User: The target is a polymerase beta nucleotidyltransferase domain-containing protein from a Gemmatimonadota bacterium: MILDKDREAITRTAKTYRIKRLVLFGSSADPVREGRDIDLGVEGLPANDFYRFYGDLLFCVSKPVDLVDLSQDSKFTRLIRQEGVPLYDAAQNAG

The starting minibinder is: PSEELRELAKELLKYLRKMQASPPSAYKEIIHEFIRKNFALGIELAEKSAEEIKQVMEVVGIMQEIAHNPDPKERRELFAEAIRLARELLAQ

Co-folded model of the target and the binder:
Amino acid sequence: MILDKDREAITRTAKTYRIKRLVLFGSSADPVREGRDIDLGVEGLPANDFYRFYGDLLFCVSKPVDLVDLSQDSKFTRLIRQEGVPLYDAAQNAG
Amino acid sequence: PSEELRELAKELLKYLRKMQASPPSAYKEIIHEFIRKNFALGIELAEKSAEEIKQVMEVVGIMQEIAHNPDPKERRELFAEAIRLARELLAQ
């Protein structure tokens, strides 16, 4: 799991980039245990914006961030899409 | 290829070799160091070429996959793939 303050900061940042979807994976997807870092998969982020978004996250959250681009097709990204815990979805915009 | 791409490819190889020489518990920290150290260069490349930054992102994605893969045989295969791709970026 991740802290509520980090969830709020990530959601706020994602809105400024018009990201389609964010999911938590790895230790961040654990419902009970707080992970040592924030493992995020991102969908719908143009490649030109990837490093700027990554940098903005690093400055607004309390832990190191692992950011994975889900537009890439691999066994790893397919697993993240299948098993990742939804954090943000532009269609729902719950945030 | 751009000068930024070649510089990033050299940095990718350096950090991949550092990961190979380290225990798996250090992998995430090594990747974070790469991102922080090369942040400005990555932004510069992204502004110049979406295609070239995608190639860098592919290698970084494999590094993240290595950090989340518990199987040492699969990690060795992923290292080989990442190093091959990074070397190809230098040779272009």

Where do they meet?

Model: Binder helices 2 and 3 cover a helical patch of the target that includes A47, N48, Y51, R52, Y54 and G55. They also reach an acidic area around target D37, D39 and D66, and the rings of F25 and F76. Every structure and outcome here comes from computational prediction, with no binding measured.

User: What does the first candidate, E58D in helix 3, do?

Model: It ranks about level with the start. The glutamate only grazes target Q72, while the shorter aspartate hydrogen-bonds to it, but that brings no net gain. The starting design remains the current lead.

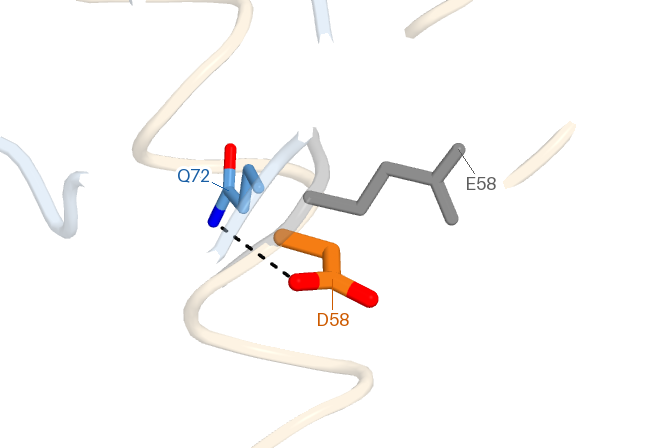
E58D beside target Q72, with the old side chain gray, the new one orange and target residues blue. Dashes in these pictures mark polar contacts in a single prediction; the discussion ignores those that don't recur across predictions.

User: And I43V, in helix 2?

Model: Predicted binding is unchanged, so the swap is not kept. Valine is a carbon smaller but still rests against target Y51 and R52.

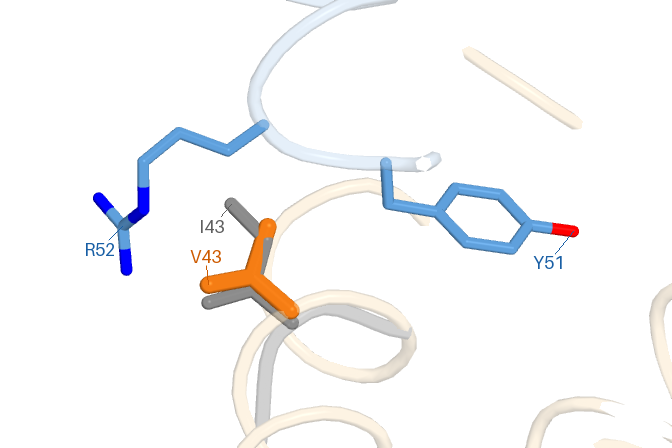
I43V with target Y51 and R52.

User: What about K54F in helix 3?

Model: That ranks lower. Lysine and phenylalanine both lean on target A47, so the ring finds no new partner. Elsewhere, binder K28 stops packing against target D37, and binder H68 loses its hydrogen bond to target D39.

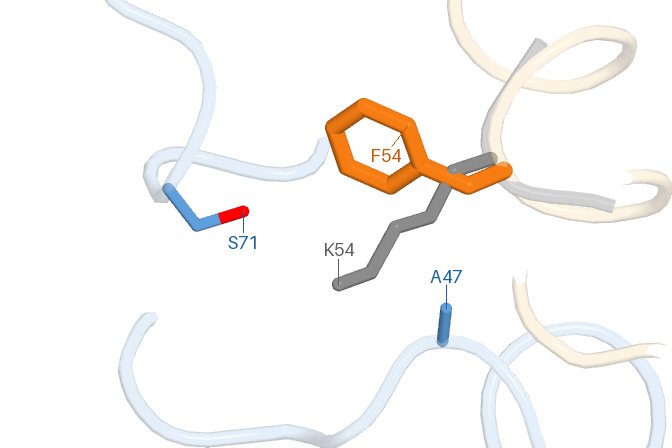
K54F with target A47 and S71.

User: How does G42W fare in helix 2?

Model: It is predicted to be harmless, though it is not adopted. Tryptophan lies against target Y51, which glycine hardly reaches. Lost hydrogen bonds to target N48 and D39 may offset the added packing.

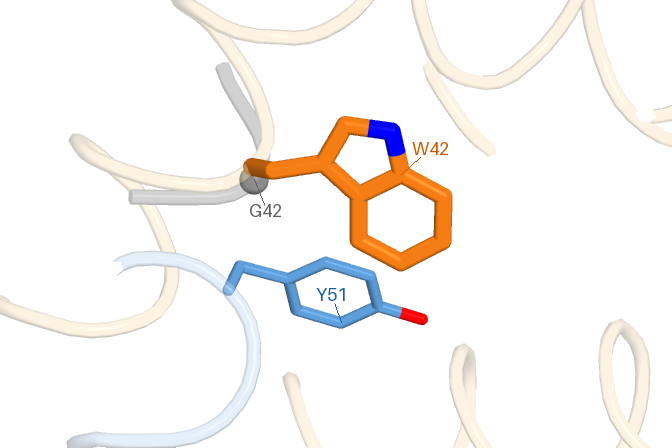
G42W with target Y51.

User: What happens with I53L in helix 3?

Model: Predicted binding is reduced. Leucine keeps target Y51 but trades A47 for N48, and the backbone hydrogen bond from binder A46 to target N48 disappears. The two side chains are equally large, so shape probably matters.

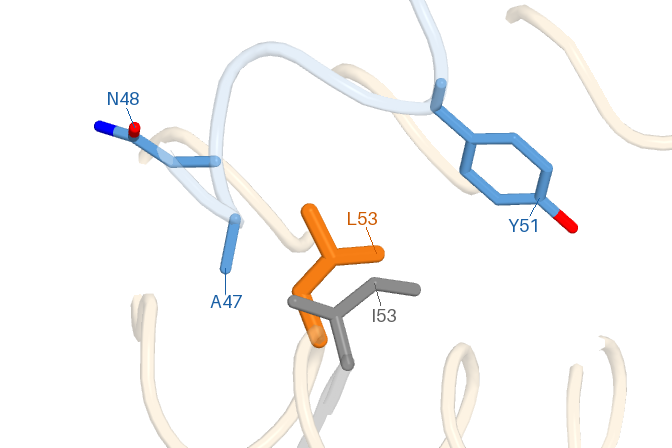
I53L with target A47, N48 and Y51.

User: And F39E, in helix 2?

Model: This candidate ranks far lower. Phenylalanine covers target Y51 and G55, whereas glutamate scarcely meets either, and the backbone bond to target N48 goes too. A carboxylate, which is costly to shield from water, seems ill suited to this largely nonpolar surface.

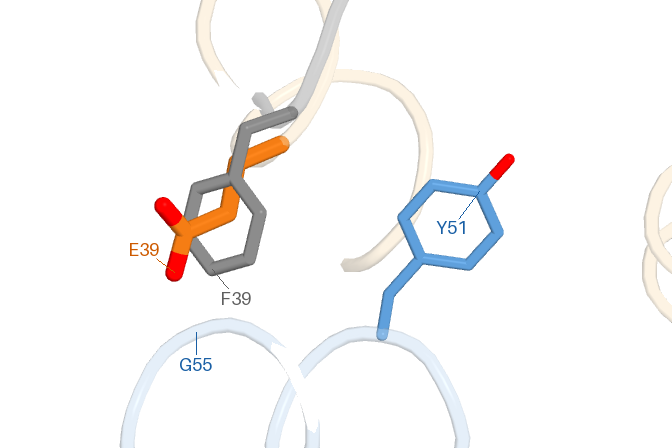
F39E with target Y51 and G55.

User: What does I43W do?

Model: It is predicted to be harmful. Tryptophan keeps target R52 but loses Y51, suggesting that the broad ring cannot settle where isoleucine does.

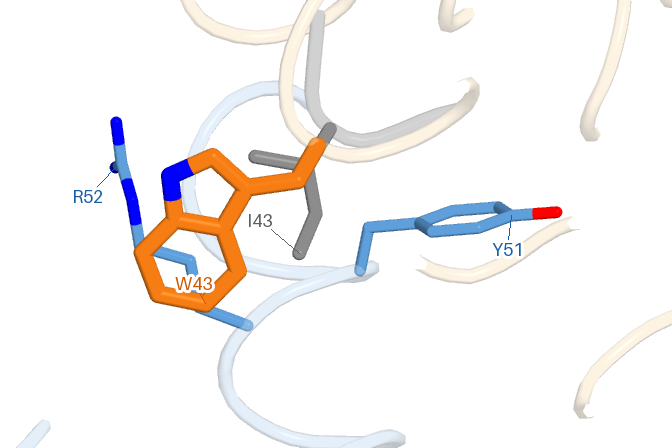
I43W with target Y51 and R52.

User: How about F39M?

Model: Predicted binding is improved, and this becomes the current lead. Methionine keeps the contacts with target Y51 and G55 and adds Y54, plausibly because a flexible nonpolar chain follows the surface better than a rigid ring. Elsewhere, binder M57 gains a backbone hydrogen bond to target Q72, while binder H68 loses its bond to target D39.

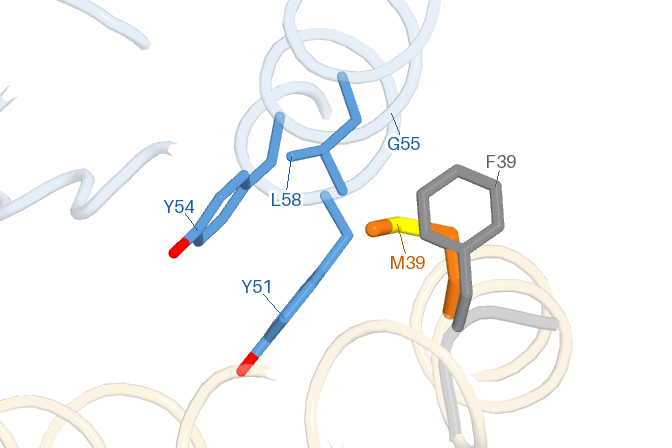
F39M with target Y51, Y54, G55 and L58.

User: On that background, what does A46R do in helix 2?

Model: It ranks far lower. Arginine still touches and hydrogen-bonds to target N48, but it brings a positive charge close to target R52. Binder I43 loses R52 and binder M39 loses target Y54, so both repulsion and crowding may contribute.

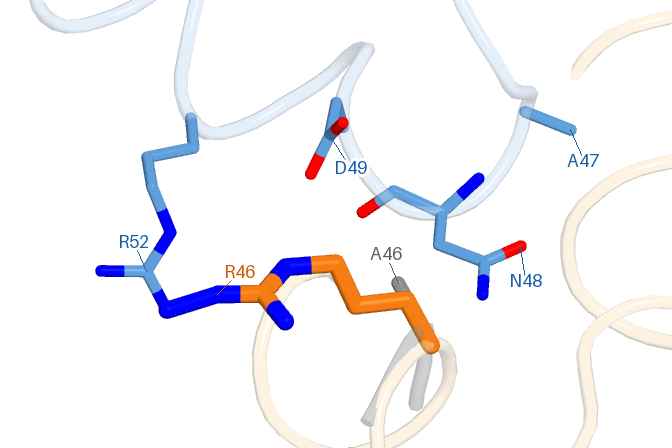
A46R with target A47, N48, D49 and R52.

User: And M39R?

Model: Predicted binding is sharply reduced. Arginine keeps target G55 and forms a salt bridge with D56, but gives up both Y51 and Y54. Hydrogen bonds to target D66 and N48 also vanish. The charge pair appears to be a poor exchange for packing against the tyrosines.

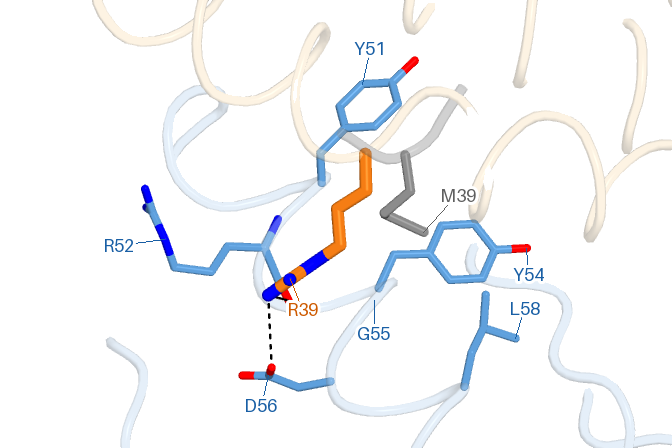
M39R with target Y51, R52, Y54, G55, D56 and L58.

User: What about E74I, in helix 4?

Model: The swap is predicted to be very harmful. Glutamate forms a salt bridge with target K75, while isoleucine has no lasting contact with the target. Farther off, binder M39 loses target Y54 and the backbone bond to target N48 breaks. Which loss matters is unclear from this candidate.

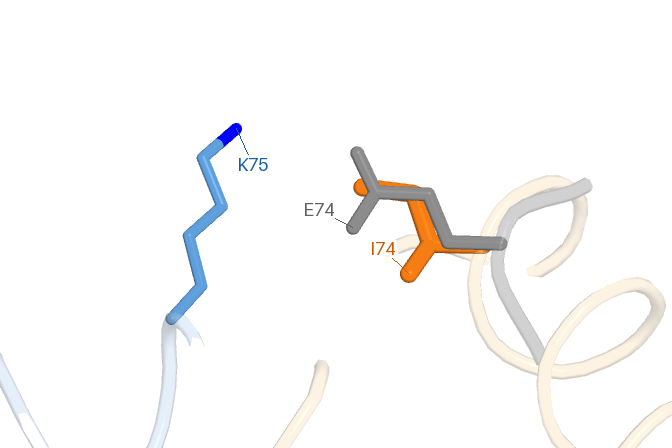
E74I with target K75.

User: How does A46G do?

Model: It ranks higher and joins F39M in the current lead. Glycine gives up alanine's packing against target N48 but keeps the backbone hydrogen bond, and binder M57 now reaches target Y51. Removing the methyl group may let the helices sit more snugly.

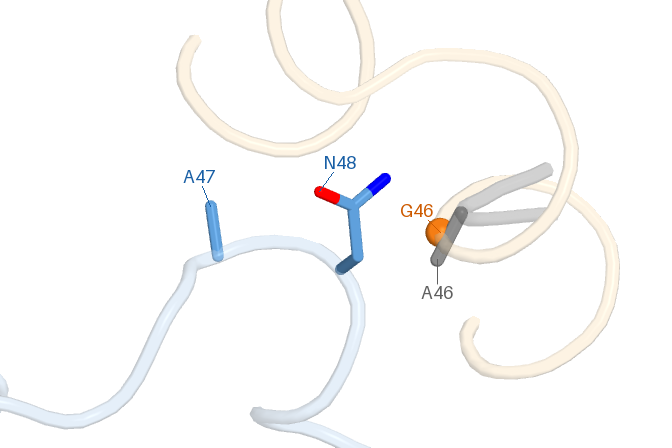
A46G with target A47 and N48.

User: What comes of I53M?

Model: It ranks below the current lead. Methionine touches target A47 and Y51 just as isoleucine does, while binder M57 loses Y51 and binder I35 gains it. The contacts give no clear cause, though the leucine result also hints that isoleucine's particular shape suits this spot.

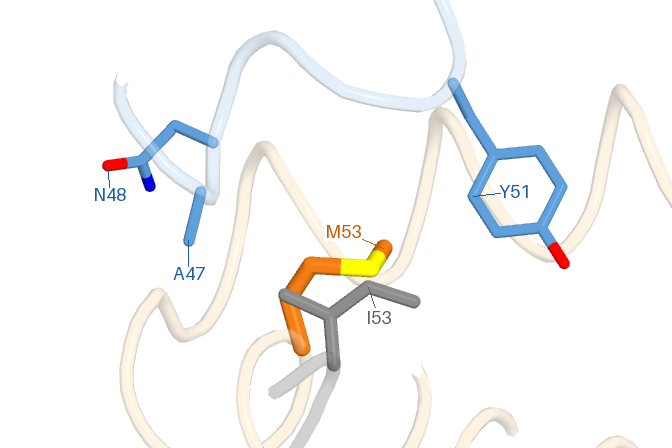
I53M with target A47, N48 and Y51.

User: And I35L, in helix 2?

Model: Predicted binding is greatly reduced. Leucine keeps target Y54 and adds Y51, but binder M39 loses Y51 and binder H32 loses its hydrogen bond to target D66. Moving the side chain's branch point seems to gain a contact at the neighbors' expense.

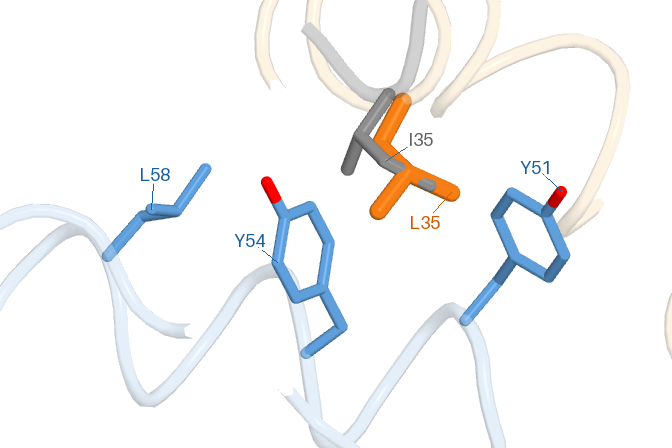
I35L with target Y51, Y54 and L58.

User: What does G46Y do?

Model: This one ranks far lower. Tyrosine presses against target N48, but the backbone hydrogen bond is gone. Binder M39 loses target Y51 and Y54, and binder M57 loses target A47. Together with the arginine result, this suggests there is little room for bulk here.

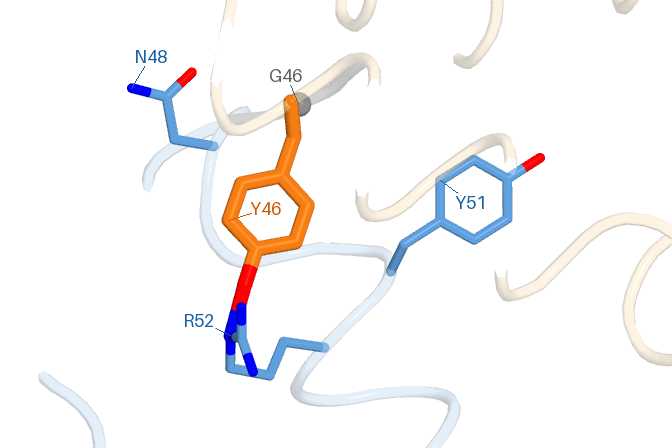
G46Y with target N48, Y51 and R52.

User: How about I43F?

Model: It is predicted to be harmful. Like tryptophan, phenylalanine holds on to target R52 and loses Y51, and binder M57 slips off Y51 as well. A compact aliphatic side chain seems better able to meet both residues.

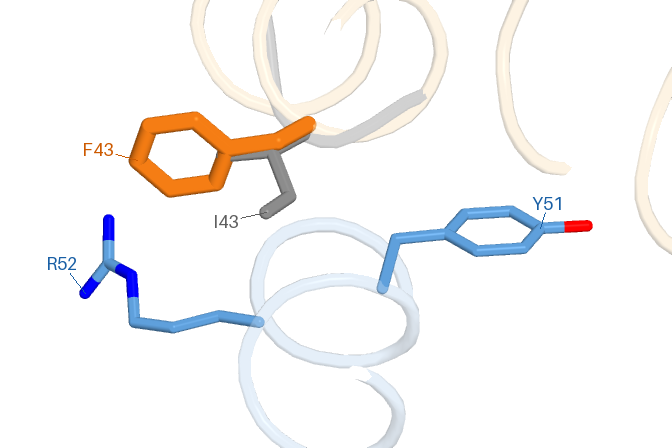
I43F with target Y51 and R52.

User: And Q64H, in helix 3?

Model: Predicted binding is essentially unchanged, so glutamine stays. Both residues touch target V68. Histidine trades a hydrogen bond to the backbone of target L67 for packing against D66, apparently an even exchange.

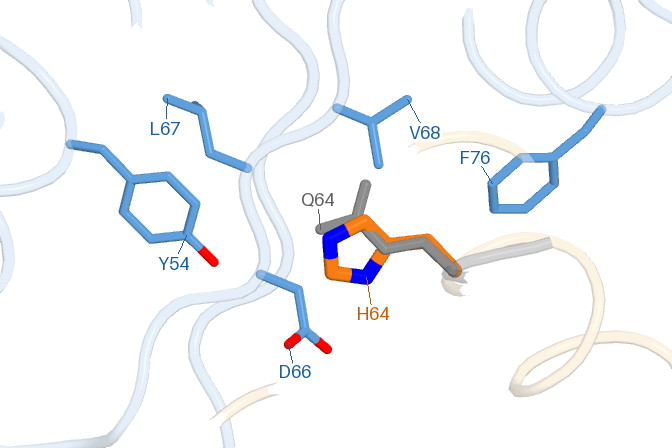
Q64H with target Y54, D66, L67, V68 and F76.

User: What happens with E74T?

Model: It is predicted to be harmless, and the current lead stands. Threonine, like isoleucine, loses the salt bridge to target K75, so that loss alone cannot explain the large drop with E74I. The position may simply prefer a polar residue.

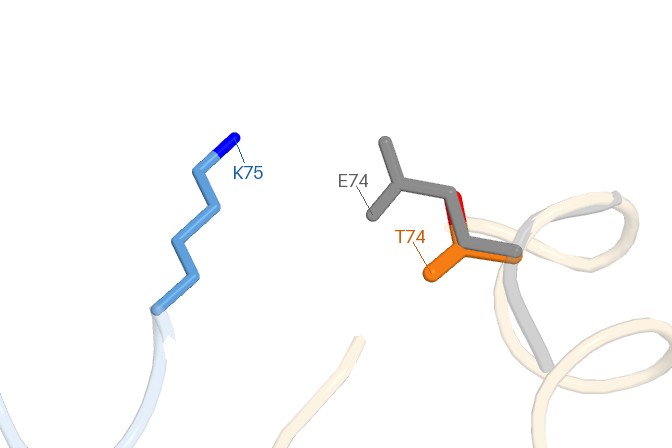
E74T with target K75.

User: What about A50T, in helix 3?

Model: It ranks about the same and is not carried forward. Alanine only brushes target A47 and N48, while threonine hydrogen-bonds to N48. Such a bond may do little more than replace one with water.

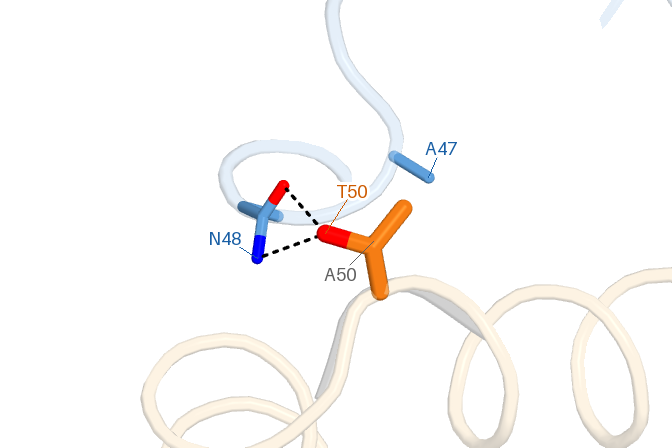
A50T with target A47 and N48.

User: Which design comes out best overall?

Model: The one carrying F39M and A46G. It ranks far higher than the start, and its interface is predicted with confidence.

Its sequence is: PSEELRELAKELLKYLRKMQASPPSAYKEIIHEFIRKNMALGIELGEKSAEEIKQVMEVVGIMQEIAHNPDPKERRELFAEAIRLARELLAQ

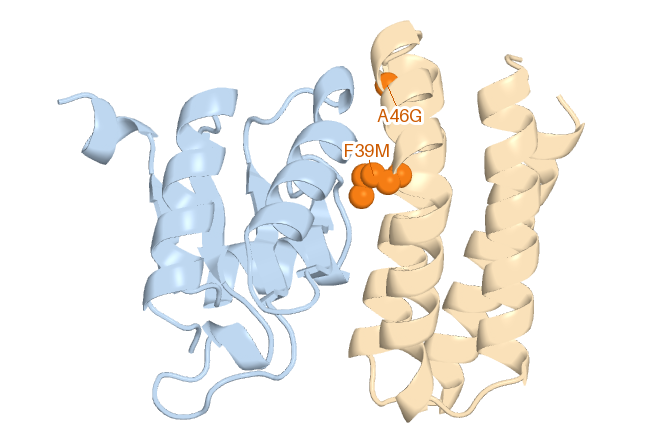
The final complex, with the target pale blue, the binder pale orange and side chains that differ from the start as orange spheres.

User: So what does this target want from a binder?

Model: The predictions favor closely fitted nonpolar side chains around target Y51 and Y54. On the binder, that means methionine at 39, isoleucine at 35 and 53, and isoleucine or valine at 43. Glycine is favored at 46, where the backbone bonds to target N48, and binder M57 spans target A47, F50, Y51 and D69.

Around this core, binder K28 pairs with target D37, D39 and D66, binder H32 bonds to target D66, and binder E47 pairs with target R52. Binder E65 and H68 rest on target F76. These positions, like M57, are never varied, so their importance is inferred from contacts alone. Binder position 64 accepts glutamine or histidine, and 74 accepts glutamate or threonine, while extra hydrogen bonds from 50 or 58 bring no predicted gain.

The predictions argue against charge at binder position 39, bulk at 46, aromatic rings at 43, phenylalanine at 54 and isoleucine at 74. Even mild-looking swaps, such as leucine at 35 or 53 and methionine at 53, rank lower, so shape appears to count as much as hydrophobicity.